# Tuning a minibinder against an Acidobacteriota four-helix bundle

The target was a four-helix bundle protein from an Acidobacteriota bacterium, possibly one domain of a larger protein. The binder was an 82-residue minibinder.

Target sequence: MAAEGKRIKSFEDLFIFREARELAKLVYAFTRQGPAAKDWGFVDQIRRSAVSVLSNIAEGFDRQSRPEFIRALFIARGSCAEVRAQLLVVLDQKYLPAKDHEEMSARCRRLSAGIYNLIRHLRRPISAKITNA

Starting binder: DESLDSIFFLIFEAVAFFAPDMSDQDADEFEQALRKVLENGSSDDEIERVVAKFMEEHGLDPEDSKEIMDAVREILRRFRGQ

Modelled complex:
Amino acid sequence: MAAEGKRIKSFEDLFIFREARELAKLVYAFTRQGPAAKDWGFVDQIRRSAVSVLSNIAEGFDRQSRPEFIRALFIARGSCAEVRAQLLVVLDQKYLPAKDHEEMSARCRRLSAGIYNLIRHLRRPISAKITNA
Amino acid sequence: DESLDSIFFLIFEAVAFFAPDMSDQDADEFEQALRKVLENGSSDDEIERVVAKFMEEHGLDPEDSKEIMDAVREILRRFRGQ
């Protein structure tokens, strides 16, 4: 039997949150110094997009409402797509070596898929069963 | 009840993150197997075997498999352990 009253305490327990946090860390790292650093408008944009992913996951989770969590996860996935698009600018401007760019793009794709899989689970018919929200 | 739902959710979320190509049928089968062992009051080892079987059937790489199993053990310790 499960212990009574125990529940997920923090969005930090989610793999999608941990991955979104790592994505933001990587975006800050390559935009702090090097070829991208002087492109202040772009740096502001991609940093905002990356932080928005983790922020929406956290906000949606803490509302403790399944419909609100799903809505926030769709928004988070949209922000992830923004980062993916902005990484094409990174590639075109040569702000990252091609290998590092591909690694970041793959990370964005995995995060987007992980968020979507969680949305699919949360939206399933009653027989598929339930999250905390 | 809430703890069972939390354990289920966290284990499922971990597996789903590392298996992004999981079909709806695979997800349904895993969810049913996982929920059954959790609701039956099965041992941590039995729960871990359900997760391990799924990972083997889907050919997850060893590094991802290790991360999932570490997460599963931590979840079980936190919500069912002493």

The site combined the target's N-terminal stretch, from Arg7 to Glu19, with Phe61 and a mostly helical segment from Arg110 to Arg124. All structures and binding changes here were computational predictions, and none was confirmed by measurement.

Each mutant was built on the best binder so far, the baseline, and compared with it.

## 1. E2K, E13R, A16G and F17Q

On the binder's first helix, Glu13 hydrogen-bonded to the backbone of target Phe15 and Ile16, Ala16 met target Asn117, and Phe17 lay against target Phe15 and Ile16. Binder Glu2, in a loop, only grazed the target.

When this set was evaluated for binding, the predicted call was strongly unfavorable. No reliable pose emerged, and the baseline stayed. Disturbing several central contacts probably hurt, but no single mutation could be blamed.

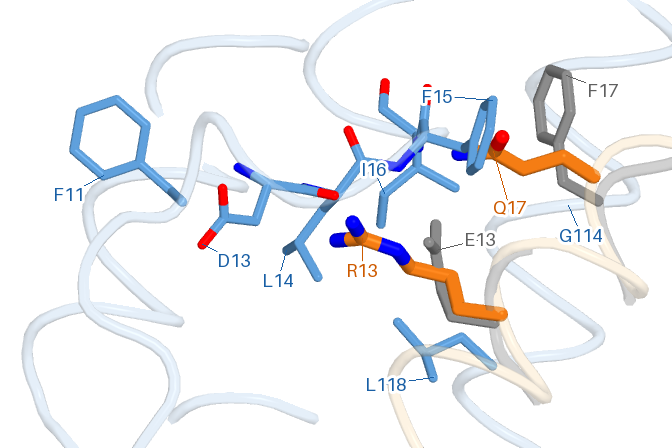
E13R and F17Q laid onto the baseline pose near target Phe15 and Ile16, with old side chains gray, new ones orange and target residues blue. Only one of the repeated predictions is pictured each time, with dashes for its possible hydrogen bonds; some don't hold up in repeat predictions, and the text doesn't count them.

## 2. S6A, F9L, L10F and F79Y

Binder Ser6 hydrogen-bonded to the backbone of target Ile8, which binder Phe9 and Leu10 also touched. Phe79, on the binder's fourth helix, rested against target Lys6 and Arg7.

In predicted binding, the advantage went to the mutant, which became the baseline. The pose shifted: binder Phe10 reached target Asp13, Leu14 and Phe61, Ala6 met target Lys9, and Leu9 made only light contact. Binder Tyr79 hydrogen-bonded to target Asp13. Better packing and the added hydroxyl may both have helped, though neither was isolated.

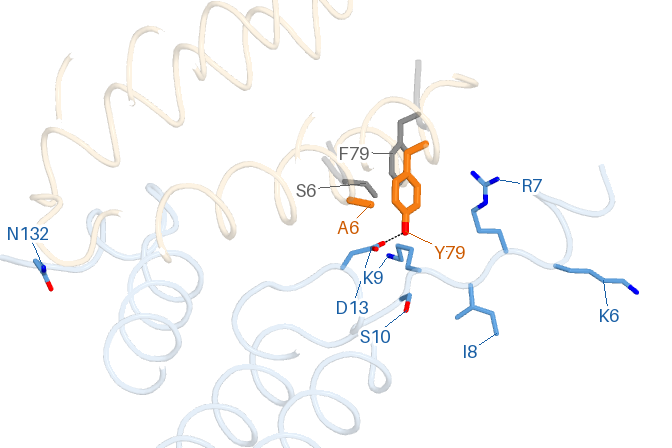
F79Y and S6A beside target Lys6 through Ser10 and Asp13.

## 3. F12I and E31H

Binder Phe12 leaned on target His121, while Glu31, on the binder's second helix, formed a salt bridge with target Arg124.

The pair's computed effect on binding was favorable, and both were carried forward. In a shifted pose, binder His31 hydrogen-bonded to target His121 and nestled against it and Arg124. Binder Ile12 hardly reached that histidine, but Ala16 now did. The two mutations may have let the helices settle better around it.

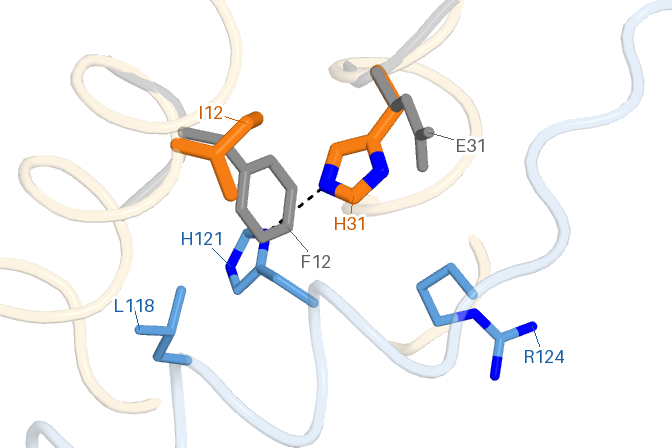
E31H and F12I near target His121 and Arg124, with the old binder laid onto the new pose.

## 4. A19V and N40S

Binder Ala19, in a loop, made a backbone hydrogen bond to target Asn117. Binder Asn40 had no lasting target contact.

The mutant was predicted to stick about as well as the baseline, which was retained. Binder Val19 merely brushed target Asn117 and Ser40 stayed out of contact, suggesting that the lost hydrogen bond mattered little.

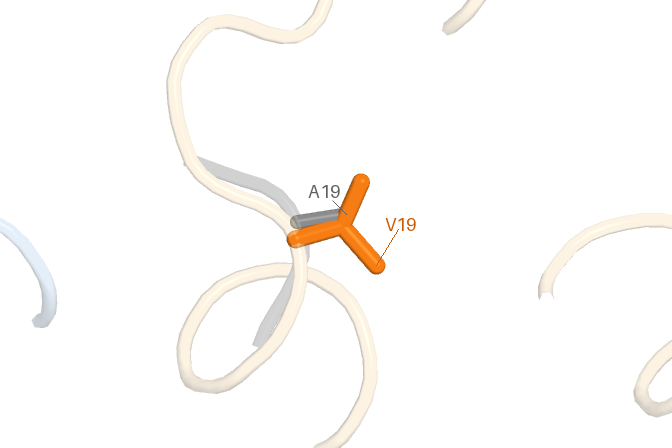
A19V, with no target residue close enough to be drawn.

## 5. F10K

Binder Phe10 sat against target Asp13, Leu14 and Phe61.

With F10K, the models suggested, the binder might well bind much as before, so Phe10 stayed. The lysine formed a salt bridge with target Asp13, touched Ile8 and hydrogen-bonded to the backbone of Ser10. These polar contacts apparently offset the lost aromatic packing.

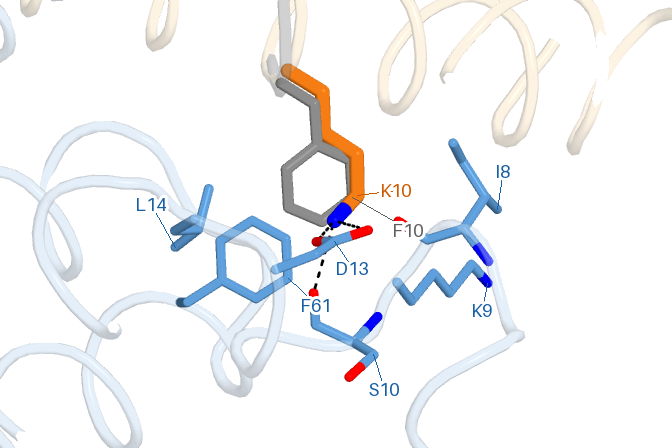
F10K among target Ile8, Ser10, Asp13, Leu14 and Phe61.

## 6. D28L

Asp28, on the binder's second helix, formed a salt bridge with target Arg124.

The predicted call on binding was unfavorable, and the mutation was dropped. Leucine only skimmed target Asn132. It had no charge to offer the arginine, which probably explained the loss.

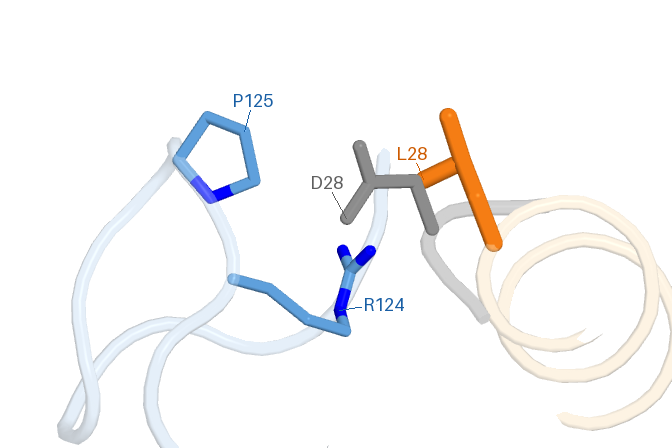
D28L beside target Arg124 and Pro125.

## 7. E13K

Binder Glu13 lay against target Leu14, Phe15 and Leu118 while hydrogen-bonding to the backbone of Phe15 and Ile16.

In modelled binding, the baseline kept a large advantage, and the mutant had no dependable pose. A carboxylate can accept hydrogen bonds from backbone NH groups, whereas lysine's charged tip cannot, so the swap likely removed an anchor.

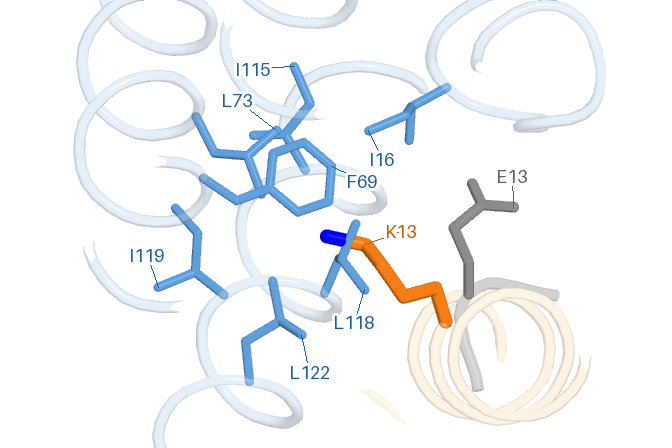
E13K laid onto the baseline pose near target Ile16, Phe69 and Leu118.

## 8. E13L and P20R

Binder Glu13 gripped the backbone of target Phe15 and Ile16, while Pro20, in a binder loop, grazed target Asn117 and Arg120.

The computed effect on binding was strongly unfavorable, and neither mutation was kept. The pose moved. Binder Leu13 touched target Leu14, Phe69 and Leu118 without the hydrogen bonds, and binder Arg20 approached the like-charged target Arg110. Either change could have contributed.

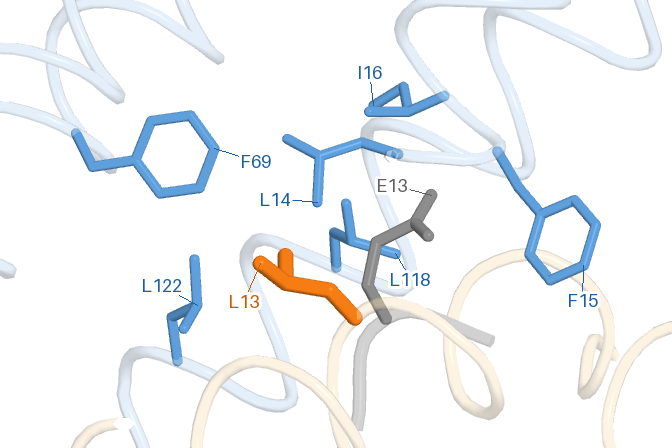
E13L among target Leu14, Phe15, Phe69 and Leu118.

## 9. S23N

Ser23, in the loop before the binder's second helix, made glancing contact with target Arg120.

The binder bearing S23N was expected to stick about as well as the baseline, which stood. Asparagine's contact was equally faint, so little seemed to have changed.

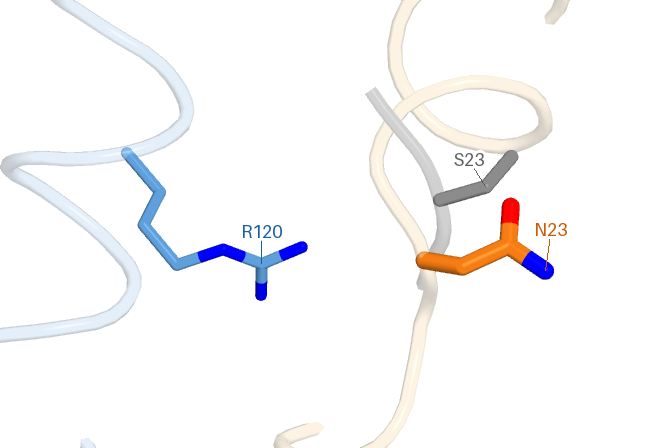
S23N next to target Arg120.

## 10. D24E and A27D

Binder Asp24 formed salt bridges with target Arg120 and Arg124. Nearby, binder Ala27 lightly touched target His121 and Arg124.

With this pair, the binder was predicted to bind less avidly, and the baseline remained. Binder Glu24 kept the bridge to target Arg124, while Asp27 took over target Arg120 and met His121. Both arginines still had partners, so the contacts did not explain the decline.

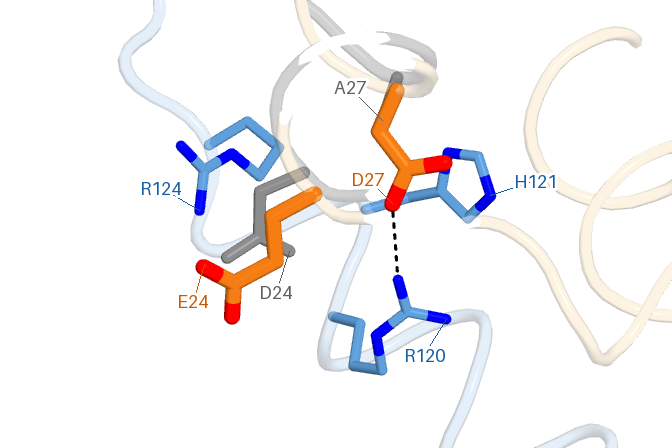
D24E and A27D facing target Arg120, His121 and Arg124.

## 11. A27L, D28W, R35K and E74R

On the binder's second helix, Ala27 brushed target His121, Asp28 paired with target Arg124, and Arg35 touched target Ile126. Binder Glu74 grazed target Arg18.

The predicted verdict on binding was strongly unfavorable, and the set was discarded. In a shifted pose, binder Trp28 lay against target Arg124, but the bridges to that arginine from binder positions 24 and 28 were gone. Binder Leu27 made little contact, Lys35 made no steady one, and Arg74 neared target Arg18. Lost charge pairing and added repulsion were plausible causes.

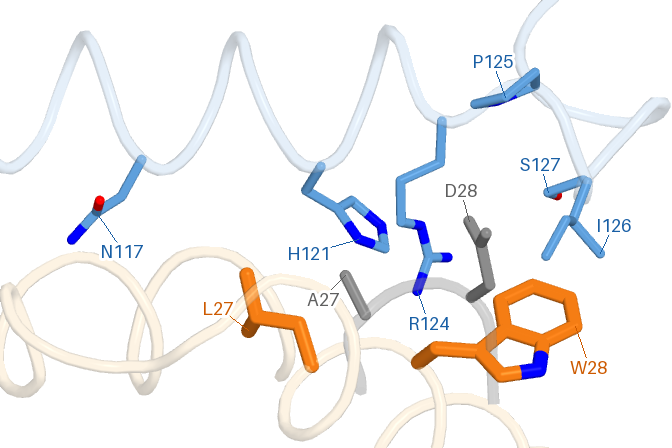
D28W and A27L near target Asn117, His121 and Arg124.

## 12. R78I

Arg78, on the binder's fourth helix, formed a salt bridge with target Asp13 and sat near target Arg18.

In predicted binding, R78I had the advantage and became the baseline. The pose shifted, placing binder Ile78 against target Arg7 and Lys9, and binder Ile75 against that same lysine. Removing like-charge repulsion and covering the nonpolar stems of basic residues may have outweighed losing the salt bridge and binder Tyr79's hydrogen bond to target Asp13.

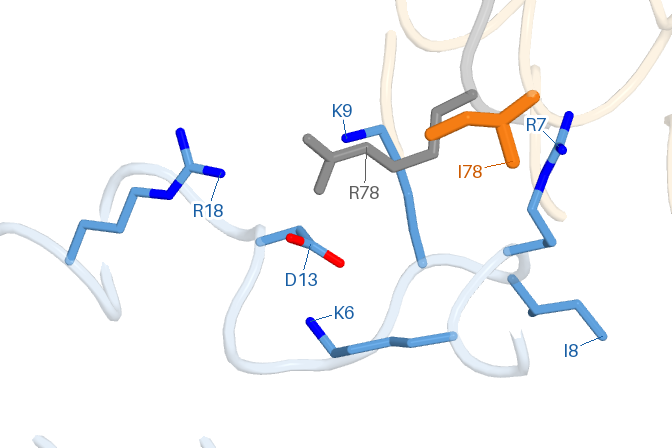
R78I near target Arg7, Lys9, Asp13 and Arg18.

## 13. E29I and R35V

Neither Glu29 nor Arg35, both on the binder's second helix, touched the target consistently in this baseline.

The computed effect on binding was essentially null, and neither was adopted. Binder Ile29 stayed out of contact, while Val35 and Glu39 reached target Ile130. That peripheral gain was perhaps balanced by binder Ile78 leaving target Arg7.

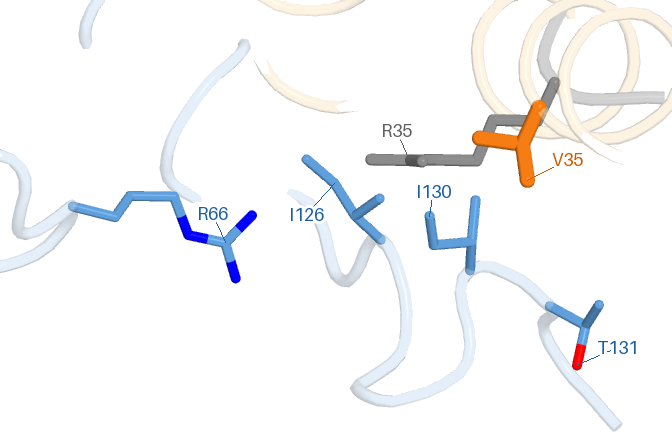
R35V near target Ile126 and Ile130.

## 14. E13K, P20E, Q25R and E74F

Binder Glu13 still held the backbone of target Phe15 and Ile16. Binder Pro20 skimmed target Asn117 and Arg120, Glu74 skimmed target Lys9, and Gln25 had no stable contact.

The mutant was predicted to stick far worse than the baseline and was set aside, with no trustworthy pose. E13K alone had done the same earlier, so it was probably sufficient here.

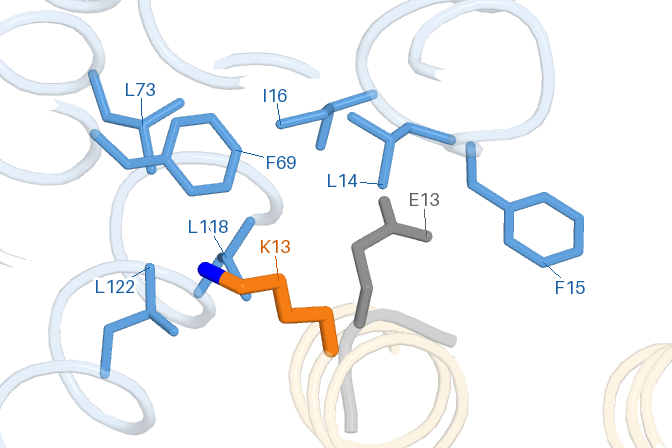
E13K laid onto the baseline pose near target Leu14, Phe15 and Ile16.

## 15. E13Y

Besides its hydrogen bonds to the target backbone, binder Glu13 touched target Leu14, Phe15 and Leu118.

With E13Y, the prediction was for far less avid binding, so glutamate stayed. Tyrosine reached target Leu14, Phe61, Phe69 and Leu118 but lost the hydrogen bonds, and binder Leu9, Phe10 and Ala16 each lost a contact. Hydrophobic packing apparently could not replace the carboxylate.

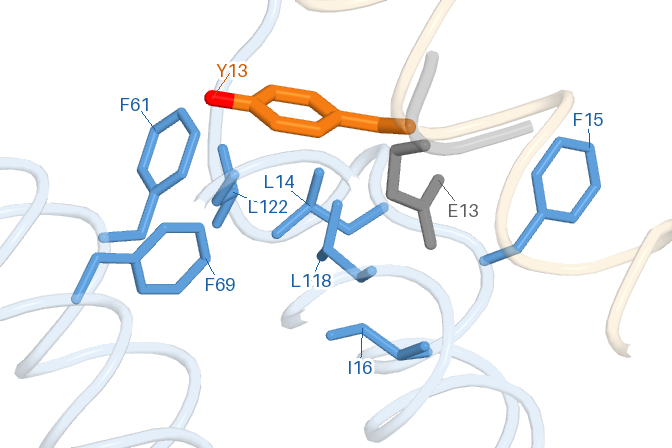
E13Y among target Leu14, Phe61, Phe69 and Leu118.

## 16. M22F, D28Y, H31S and I75Q

Binder Met22, in a loop, touched target His121 and made a backbone hydrogen bond to Arg120. Binder Asp28 paired with target Arg124, His31 hydrogen-bonded to target His121, and Ile75 rested on target Lys9.

The modelled call on binding was strongly unfavorable, leaving the baseline in place. In a shifted pose, binder Phe22 preserved methionine's contacts, Ser31 bonded to the backbone of target His121, and Gln75 hardly engaged. Binder Tyr28 lay along target Arg124, which lost its bridges from binder positions 24 and 28. That loss likely contributed, although it was not isolated.

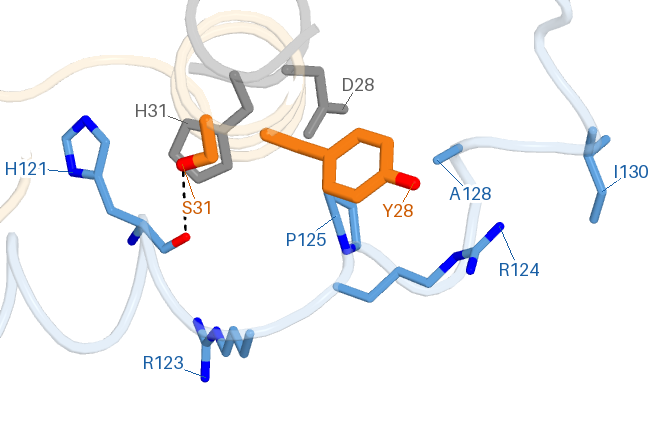
D28Y and H31S near target His121, Arg124 and Pro125.

## 17. Q32N

Gln32, on the binder's second helix, had no persistent target contact.

Against the baseline, predicted binding was roughly a tie, and Gln32 was kept. Asparagine just grazed target Ser127, probably too lightly to matter.

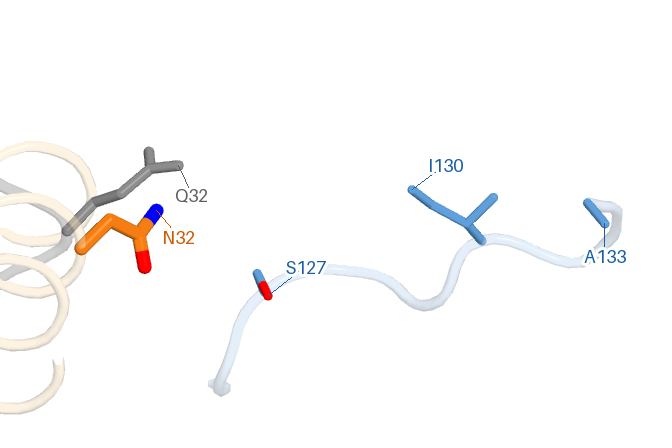
Q32N near target Ser127 and Ile130.

## 18. A27Y and E29F

Binder Ala27 lightly touched target His121, while binder Glu29 made no steady contact.

The computed effect on binding was strongly unfavorable, and both were dropped. No credible pose was found. Tyrosine may have crowded target His121, but the two mutations were not separated.

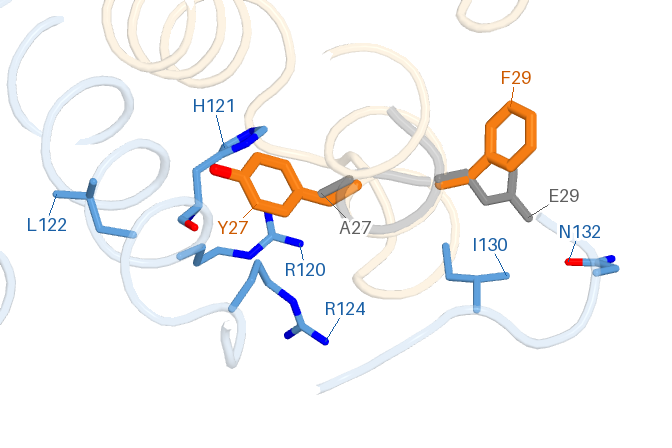
A27Y and E29F laid onto the baseline pose near target Arg120, His121 and Arg124.

## 19. A16V

Binder Ala16 fitted against target Asn117, Leu118 and His121.

The binder bearing A16V was predicted to stick worse than the baseline and was not kept. Valine gained a backbone hydrogen bond to target Asn117 but lost contact with Leu118, and binder His31 slipped off target Arg124. The branched side chain may have fitted this snug spot less well.

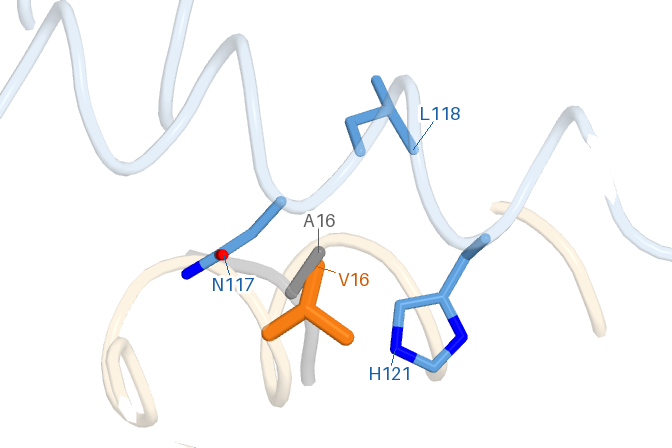
A16V against target Asn117, Leu118 and His121.

## The final design and what the target wants

The best design was mutant 12, carrying S6A, F9L, L10F, F12I, E31H, R78I and F79Y. It was predicted to bind far better than the starting binder, with a confidently modelled interface.

Final binder: DESLDAIFLFIIEAVAFFAPDMSDQDADEFHQALRKVLENGSSDDEIERVVAKFMEEHGLDPEDSKEIMDAVREILRIYRGQ

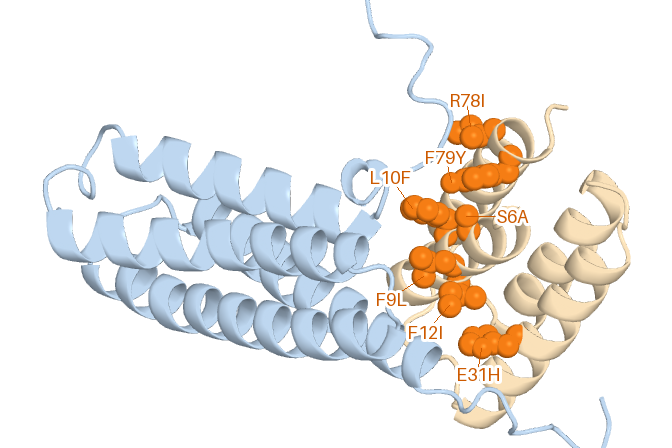
The final complex, with the target pale blue, the binder pale orange and side chains that differ from the start as orange spheres.

Above all, the predictions favored binder Glu13, hydrogen-bonded to the backbone of target Phe15 and Ile16. Binder Ala14, Phe17, Phe18 and Ala71 surrounded target Phe15, though none was tested alone. Alanine was preferred to valine at binder position 16, while position 10 accepted phenylalanine or lysine.

On the second helix, the predictions favored aspartates at binder positions 24 and 28, opposite the target's Arg120 and Arg124 patch. Binder His31, introduced together with Ile12, engaged target His121. On the fourth helix, they favored isoleucine over arginine at position 78, joining binder Ile75 and Tyr79 along target Arg7 to Lys9.

The models argued against replacing binder Glu13 or trading Asp28's charge for hydrophobic bulk. Enlarging binder Ala27 also looked risky, though it was only tried alongside other mutations. Changes at peripheral binder positions such as 23, 32 and 40 offered no predicted gain.